Designing a nanobody against a nuclear transport factor 2 family protein

Our target is a nuclear transport factor 2 family protein, with this sequence: MEAQQLVHKIATTEETKSYLMLVLDAFQNMDYHKLNDLLDEEAYYEDMKKTAFIYKQMQIFKELRKKEDTYLNLSTNICTGCLCNDPQPVFVFTGNNSGLKYAIIIEFTEGEITDIYRCSEQSDWLDGMMPF

The binder, a nanobody, starts as: QVQLQESGGGLVQAGGSLRLTCALSERSSSIFQLGWFRQPPGKEREFVASLFWLSGTTHYTDSVKGRFTISRDNAENTLYLQMNSLKTEDTAVYYCAAKDLFAAFQGEESVYWGQGTQVTVSS

Backbone model:
Amino acid sequence: MEAQQLVHKIATTEETKSYLMLVLDAFQNMDYHKLNDLLDEEAYYEDMKKTAFIYKQMQIFKELRKKEDTYLNLSTNICTGCLCNDPQPVFVFTGNNSGLKYAIIIEFTEGEITDIYRCSEQSDWLDGMMPF
Amino acid sequence: QVQLQESGGGLVQAGGSLRLTCALSERSSSIFQLGWFRQPPGKEREFVASLFWLSGTTHYTDSVKGRFTISRDNAENTLYLQMNSLKTEDTAVYYCAAKDLFAAFQGEESVYWGQGTQVTVSS
């Protein structure tokens, strides 16, 4: 699977690229309020309703801030997952102080975000991911 | 293909000011972060300042906080670094950089670098 084929799995119009970049910017700033404003009220992410998903992000950001992170550096990669041969674009957020990585995959269908989920392959273990 | 060109470097006395300019040859719709790095003599390239394209949020290394200001001009496709209260330890080659969101997915370099501009601060 060539890397060029992966660009078609993410936002391809100028409008959807702008929307994606707003969502990624909210992650970089650890701004769960902005995420809540941007994401579809009726959508599910990681098999949970938006409100539960946002609460999870809030807890992840809280743990990163406990590590003295004030923002996250964004890089991009490819997640091969395993033997499934279906590589996915990955957005990797690295804490500016801790160096801890939180990597996500964003899925699009017909120009809309239909899922956001953790890439365990490229994410570090965050102690607070299971606080409750 | 984005090309970056720095200008505005030179020789300045300690306590003085310089304004560095980075012209981008074009604006890709997927550039999401701009920044300045520097390489002091005999040392590795180090982070100075960055700017998130959409939010405009800025970040600085501790040694330049309060003295340096990163900014941009959307109309001119230009990134700036205003450098005030310069110290001899600010002597370095300064590089601008731009991160592209999609370049890695296209088999390209994800960070574009300029050629660098020399800043020399004399005591």
């Amino acid at each position: 699977m060539e890397a060029q084929q992966l660009v078609h799995k993410i936002a391809t119009t100028e409008e959807t690229k702008s929307y994606l970049m707003l969502v990624l910017d909210a992650f970089q700033n650890m701004d769960y309020h902005k995420l809540n404003d941007l994401l579809d009220e009726e959508a599910y992410y990681e098999d949970m309703k938006k409100t539960a998903f946002i609460y999870k992000q809030m807890q992840i950001f809280k743990e990163l801030r406990k590590k003295e992170d004030t923002y996250l550096n964004l890089s991009t990669n490819i997640c091969t997952g395993c033997l499934c041969n279906d590589p996915q674009p990955v957005f990797v957020f690295t804490g500016n102080n801790s160096g801890l990585k939180y990597a996500i995959i964003i899925e699009f269908t017909e120009g809309e975000i239909t899922d956001i989920y953790r890439c365990s392959e490229q994410s570090d273990w965050l102690d607070g991911m299971m606080p409750f | 293909q984005v090309q970056l060109q720095e200008s505005g470097g030179g020789l300045v006395q300690a306590g003085g000011s310089l304004r560095l300019t980075c012209a981008l040859s074009e604006r890709s719709s997927s550039i999401f972060q701009l920044g300045w790095f520097r390489q002091p003599p005999g040392k590795e390239r180090e982070f100075v300042a960055s700017l998130f394209w959409l939010s405009g949020t800025t970040h600085y290394t501790d040694s330049v906080k309060g003295r340096f200001t990163i900014s941009r001009d959307n109309a001119e496709n230009t990134l700036y670094l205003q450098m005030n209260s310069l110290k001899t330890e600010d002597t370095a080659v300064y590089y601008c950089a731009a991160k592209d969101l999609f370049a890695a997915f296209q088999g390209e370099e994800s960070v574009y670098w300029g050629q660098g501009t020399q800043v020399t601060v004399s005591s």

The target's site combines a helical surface between Gln4 and Asn29, strand residues Leu74 to Asn77 and Phe91, and loop residues such as Tyr71. The binder meets it with three loops, CDR1, CDR2 and CDR3. Numbering is sequential along each chain, not by an antibody scheme. Every structure and outcome here is computed, not measured.

In the binder's CDR1, Ser29 hydrogen-bonds to target Glu14, and Ile31 grazes target Met21. Up, down, or flat: predicted binding after Ser29 to Ala and Ile31 to Val? Far down, with no reliable placement on the target. Losing the hydroxyl may matter, but either substitution could be responsible. The starting design remains the running best.

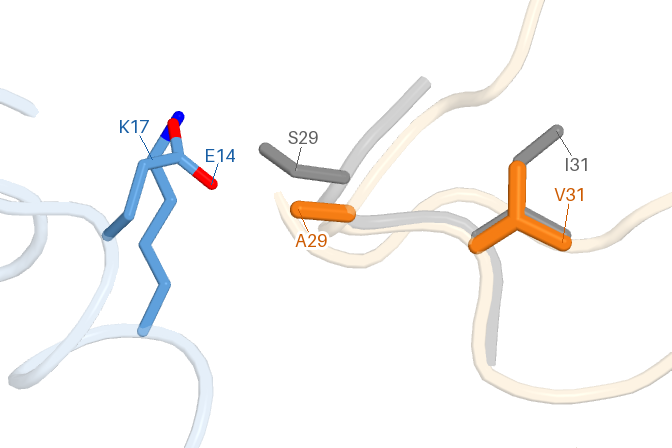
Ser29 to Ala and Ile31 to Val near target Glu14 and Lys17, with old side chains gray, new ones orange and target residues blue. Throughout, dashed lines are the polar contacts of just the one model drawn; the text counts only contacts that most of the models share.

Binder Ser30 brushes target Met21. In CDR3, Phe105 lies against target Ile10, Thr76, Pro89 and Phe91, and shares a backbone hydrogen bond with target Gln4. Can you tell me whether Ser30 to Arg with Phe105 to Val loses or gains affinity? Predicted affinity falls sharply, and no convincing complex emerges. Valine may be too small for that largely nonpolar patch.

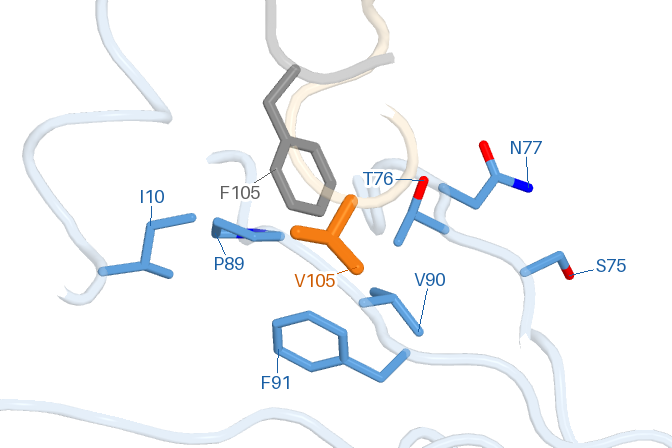
Phe105 to Val, overlaid on the earlier pose, near target Ile10, Thr76, Pro89 and Phe91.

Binder Glu108, in CDR3, has no lasting target contact. Would you expect Glu108 to Gln to destabilise the complex? No, predicted stability stays about the same. Glutamine makes no steady contact either, so the charge probably matters little. We keep glutamate.

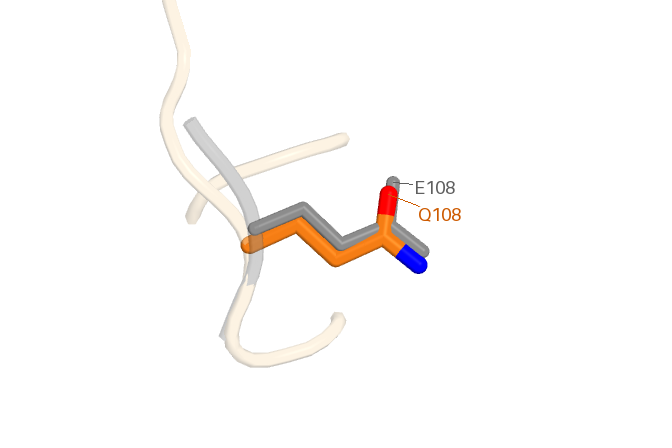
Glu108 to Gln, with no target residue close enough to draw.

In CDR2, binder Ser55 hydrogen-bonds to target Asp25 and Asn29, while CDR1's Ser30 skims target Met21. Does the variant with Ser30 to Asn and Ser55 to Phe bind less well than the running best? Yes, far less well in the prediction, which settles on no pose. A bulky ring without a hydroxyl probably suits those polar partners poorly.

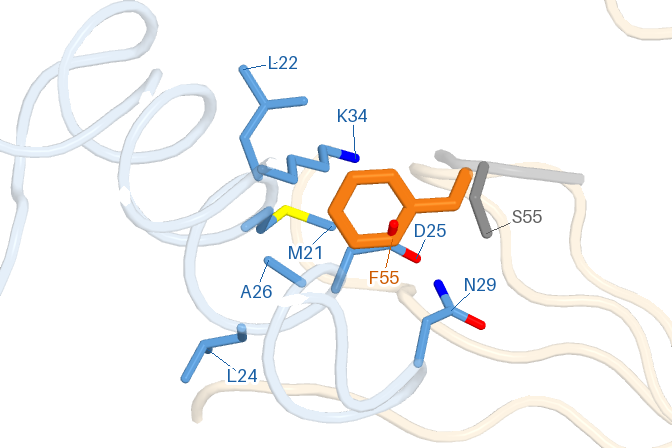
Ser55 to Phe, overlaid on the earlier pose, near target Asp25 and Asn29.

Binder Ser29 bonds to target Glu14, and CDR2's His59 rests on target Tyr71. Up, down, or flat after Ser29 to Arg and His59 to Val? Predicted binding is far down, and the placement is uncertain. Arginine may be too long despite complementing glutamate's charge, or valine may miss the tyrosine.

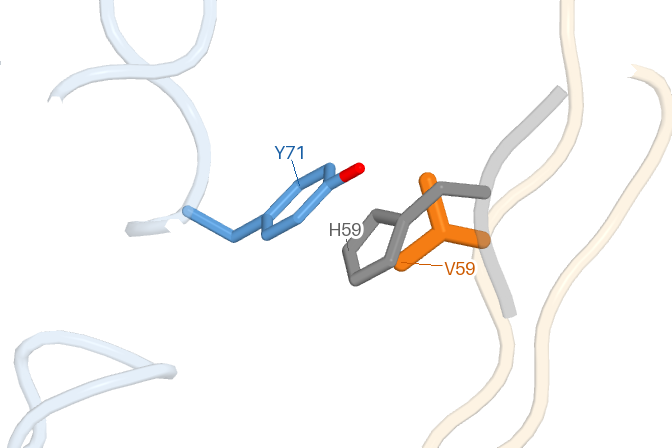
His59 to Val beside target Tyr71.

Binder Leu54, in CDR2, sits against target Met21 and Leu22. Does Leu54 to Val lose or gain affinity? It gains predicted affinity and becomes the running best. Valine keeps both contacts and adds target Asp25, while binder Gln106 now meets target Val7. The shorter nonpolar side chain may let the loop settle closer to the helix.

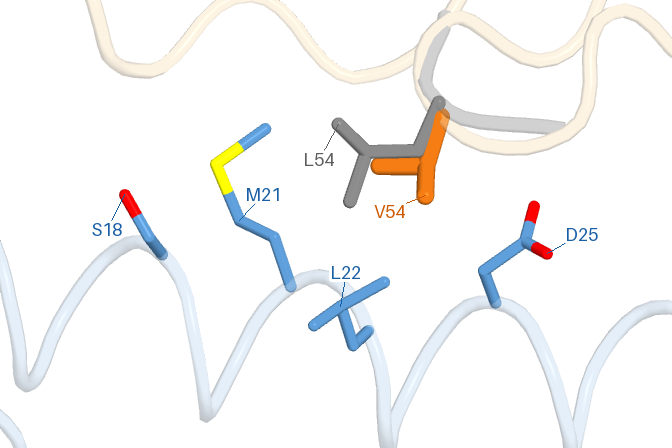
Leu54 to Val near target Met21, Leu22 and Asp25.

Binder Phe105 now also touches target Leu6 and Val7, its backbone bonding to Leu6, and binder Ser30 still grazes target Met21. Would Ser30 to Asn with Phe105 to Ser destabilise the complex? Yes, severely in the prediction, leaving no trustworthy pose. Small, polar serine probably cannot replace the ring's packing.

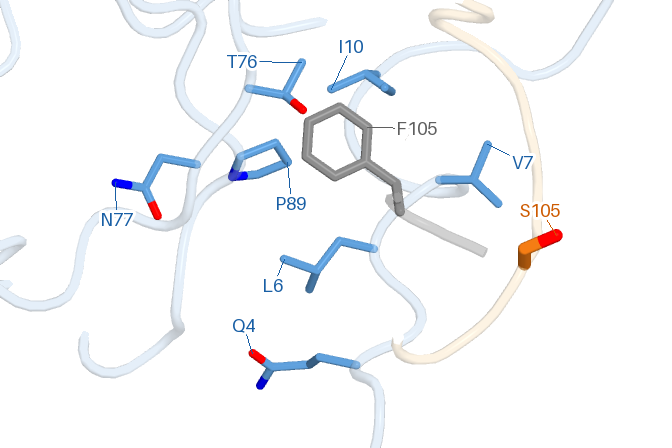
Phe105 to Ser, overlaid on the earlier pose, near target Leu6, Val7 and Ile10.

Binder Ser30 and CDR2's Thr57 only brush target Met21 and Asn29, respectively. Does the variant with Ser30 to Thr and Thr57 to Val bind less well? Yes, predicted binding weakens. Both light contacts persist, Thr30 also grazes target Lys17, and binder Phe105 gains target Asn77. These contacts do not explain the loss.

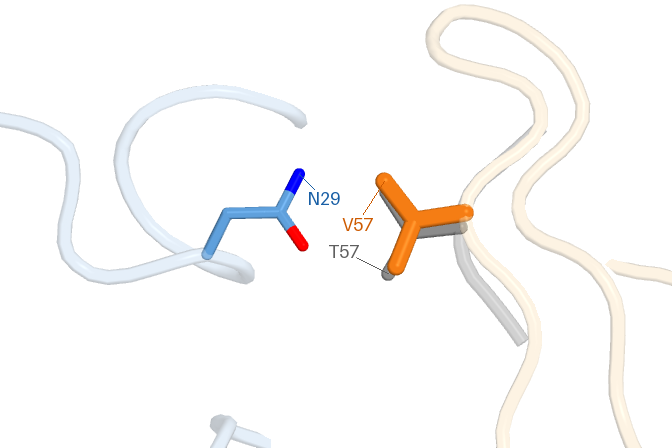
Thr57 to Val beside target Asn29.

Binder Ser29 hydrogen-bonds to target Glu14, and binder Ser55 to target Asp25 and Asn29. Up, down, or flat after Ser29 to Ala and Ser55 to Glu? Computed binding is far down, with no dependable arrangement. Both hydroxyls disappear, and glutamate may repel target Asp25.

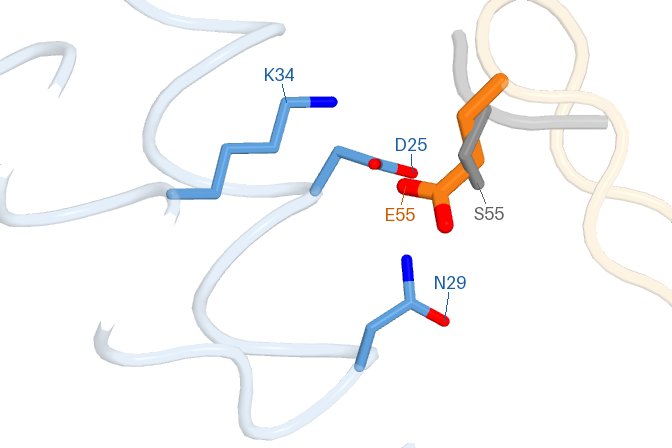
Ser55 to Glu, overlaid on the earlier pose, near target Asp25, Asn29 and Lys34.

Take the same two serines, with the same hydrogen bonds. Could you say whether Ser29 to Tyr with Ser55 to Gln loses or gains affinity? It loses heavily in the prediction, and its pose is unresolved. Both replacements can hydrogen-bond, so size may matter as well as polarity at one position or both.

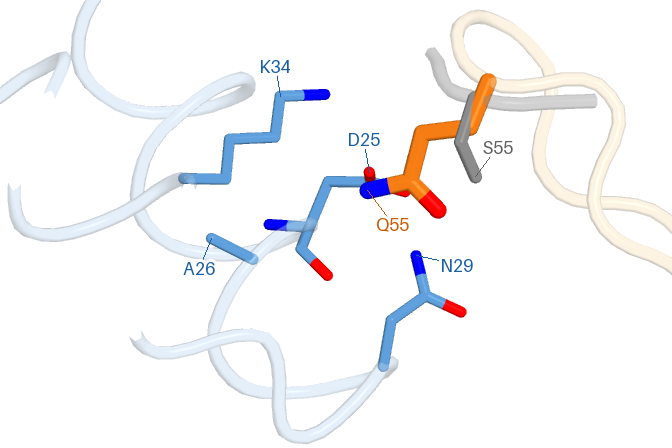
Ser55 to Gln, overlaid on the earlier pose, near target Asp25 and Asn29.

Binder Ser55 holds target Asp25 and Asn29, while binder Phe105 covers the patch around target Ile10 and Phe91. Would you expect Ser55 to Arg with Phe105 to Met to destabilise the complex? Yes, predicted stability drops steeply, without a credible pose. Arginine may crowd the helix, and flexible methionine may imitate a flat ring poorly.

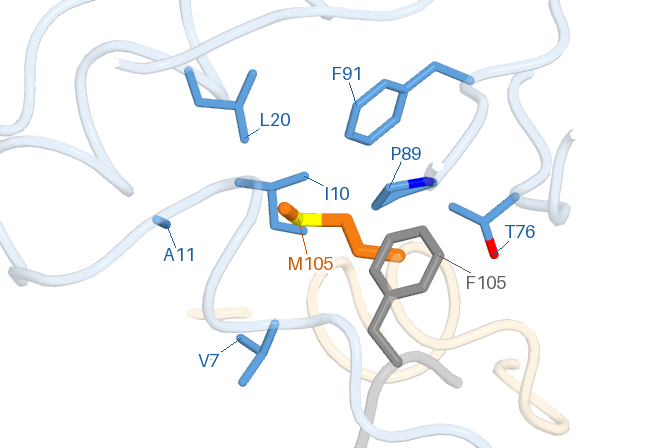
Phe105 to Met, overlaid on the earlier pose, near target Ile10, Pro89 and Phe91.

In CDR3, binder Lys99 hydrogen-bonds to the backbone of target Leu74, while binder Ser30 skims target Met21. Does the variant with Ser30 to Asn and Lys99 to Phe bind less well? No, it is predicted to bind better and becomes the running best. Phe99 lies along target Leu74, Ser75 and Thr76, and binder Asn30 and Ser29 both bond to target Lys17. Binder Phe32 gains target Met21 and Leu24, though binder Phe52 and Val54 shed some contacts. The ring's packing and the new bonds may both help. Asn30 also appears in two earlier losses, which casts suspicion on its companion substitutions there.

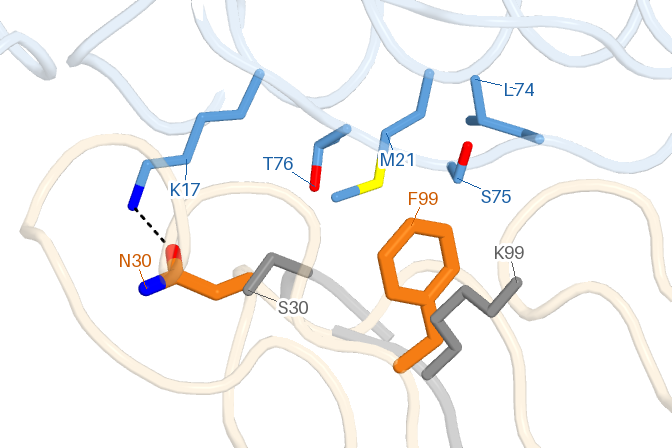
Lys99 to Phe and Ser30 to Asn near target Lys17, Met21, Leu74, Ser75 and Thr76.

Binder Ala104 touches target Thr76, and neighbouring Phe105 covers target Leu6, Ile10, Thr76, Pro89 and Phe91. Up, down, or flat after Ala104 to Gly and Phe105 to Ser? Predicted binding is far down, with no clear placement. Trimming both side chains probably removes packing and loosens CDR3.

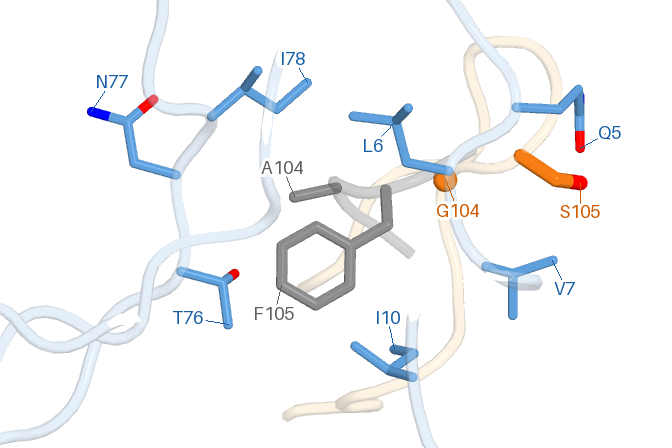
Phe105 to Ser and Ala104 to Gly, overlaid on the earlier pose, near target Leu6, Ile10 and Thr76.

Binder Val54 rests on target Met21 and Leu22, and binder Ala104 on target Thr76. Does Val54 to Ser with Ala104 to Tyr lose or gain affinity? The predicted loss is large, and the pose doubtful. Serine may give up nonpolar contact, or tyrosine may not fit alanine's space.

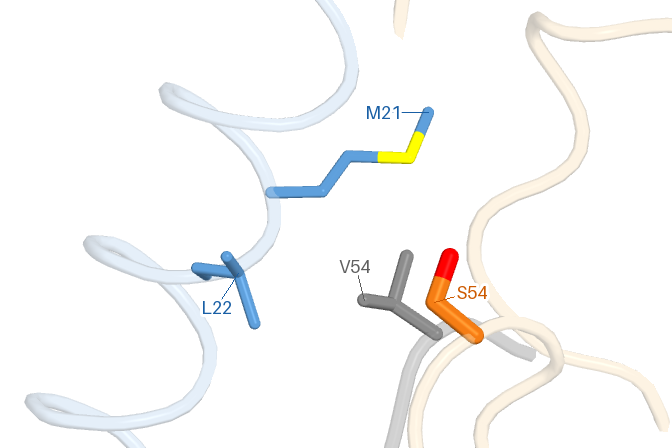
Val54 to Ser, overlaid on the earlier pose, near target Met21 and Leu22.

Binder Val54 still meets target Met21 and Leu22, while CDR3's Ser110 hydrogen-bonds to target Thr76. Would Val54 to Leu with Ser110 to Tyr destabilise the complex? No, it is predicted to be stabilised, and we keep both substitutions. Leu54 touches target Ser18 and Leu22, but Tyr110 has no steady partner. Binder Gln33 and His59 gain bonds to target Gln28 and Asn29, respectively, while binder Ser29 loses target Lys17 and binder Phe99 loses target Ser75 and Thr76. Since valine beats leucine when tested alone, the gain may reflect a shifted overall fit, which the local contacts do not explain.

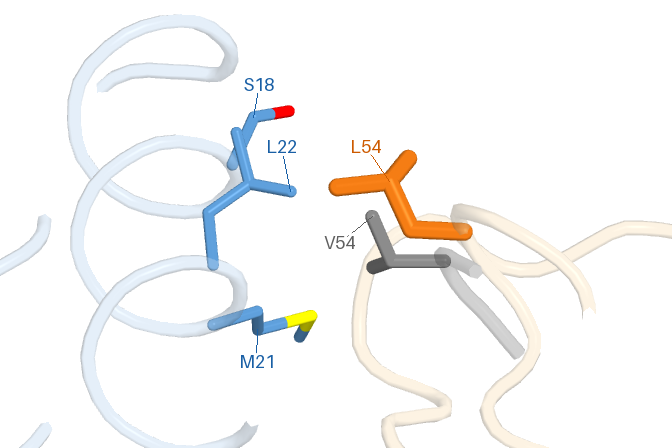
Val54 to Leu near target Ser18, Met21 and Leu22.

This variant is the overall best, predicted to bind far better than the start. It carries Ser30 to Asn, Lys99 to Phe and Ser110 to Tyr, with Leu54 restored: QVQLQESGGGLVQAGGSLRLTCALSERSSNIFQLGWFRQPPGKEREFVASLFWLSGTTHYTDSVKGRFTISRDNAENTLYLQMNSLKTEDTAVYYCAAFDLFAAFQGEEYVYWGQGTQVTVSS

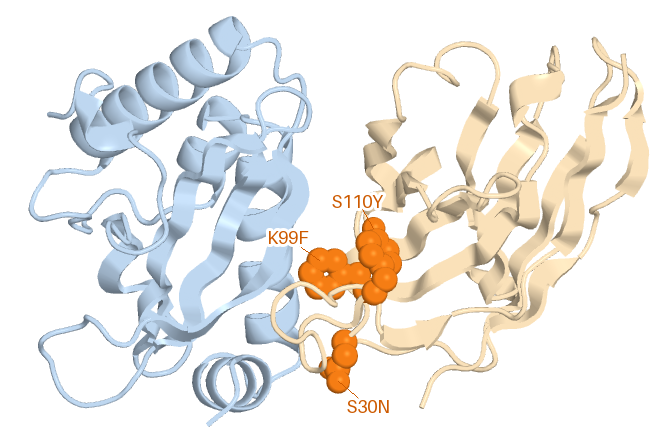
The final complex, with the target pale blue, the binder pale orange and side chains that differ from the start as orange spheres.

So what does this target want? The predictions favor nonpolar binder side chains at Phe32, Phe52, Leu101 and position 54 (leucine or valine, depending on context) against the helix around target Met21. They favor rings at binder 99, on target Leu74, and at binder 102, near target Val7 and Ala11. Around these, polar binder Ser29, Asn30, Gln33, His59, Gln106 and Glu109 supply hydrogen bonds.

The predictions also favor keeping small serines at binder 29 and 55 and the ring at 105. Every variant replacing one fares far worse, though always alongside another substitution, and in the final complex Ser55 has no steady contact and Phe105 touches only target Glu2. With that caution, they suggest avoiding bulk or charge at binder 55, a small polar residue at 54, and anything smaller than phenylalanine at 105.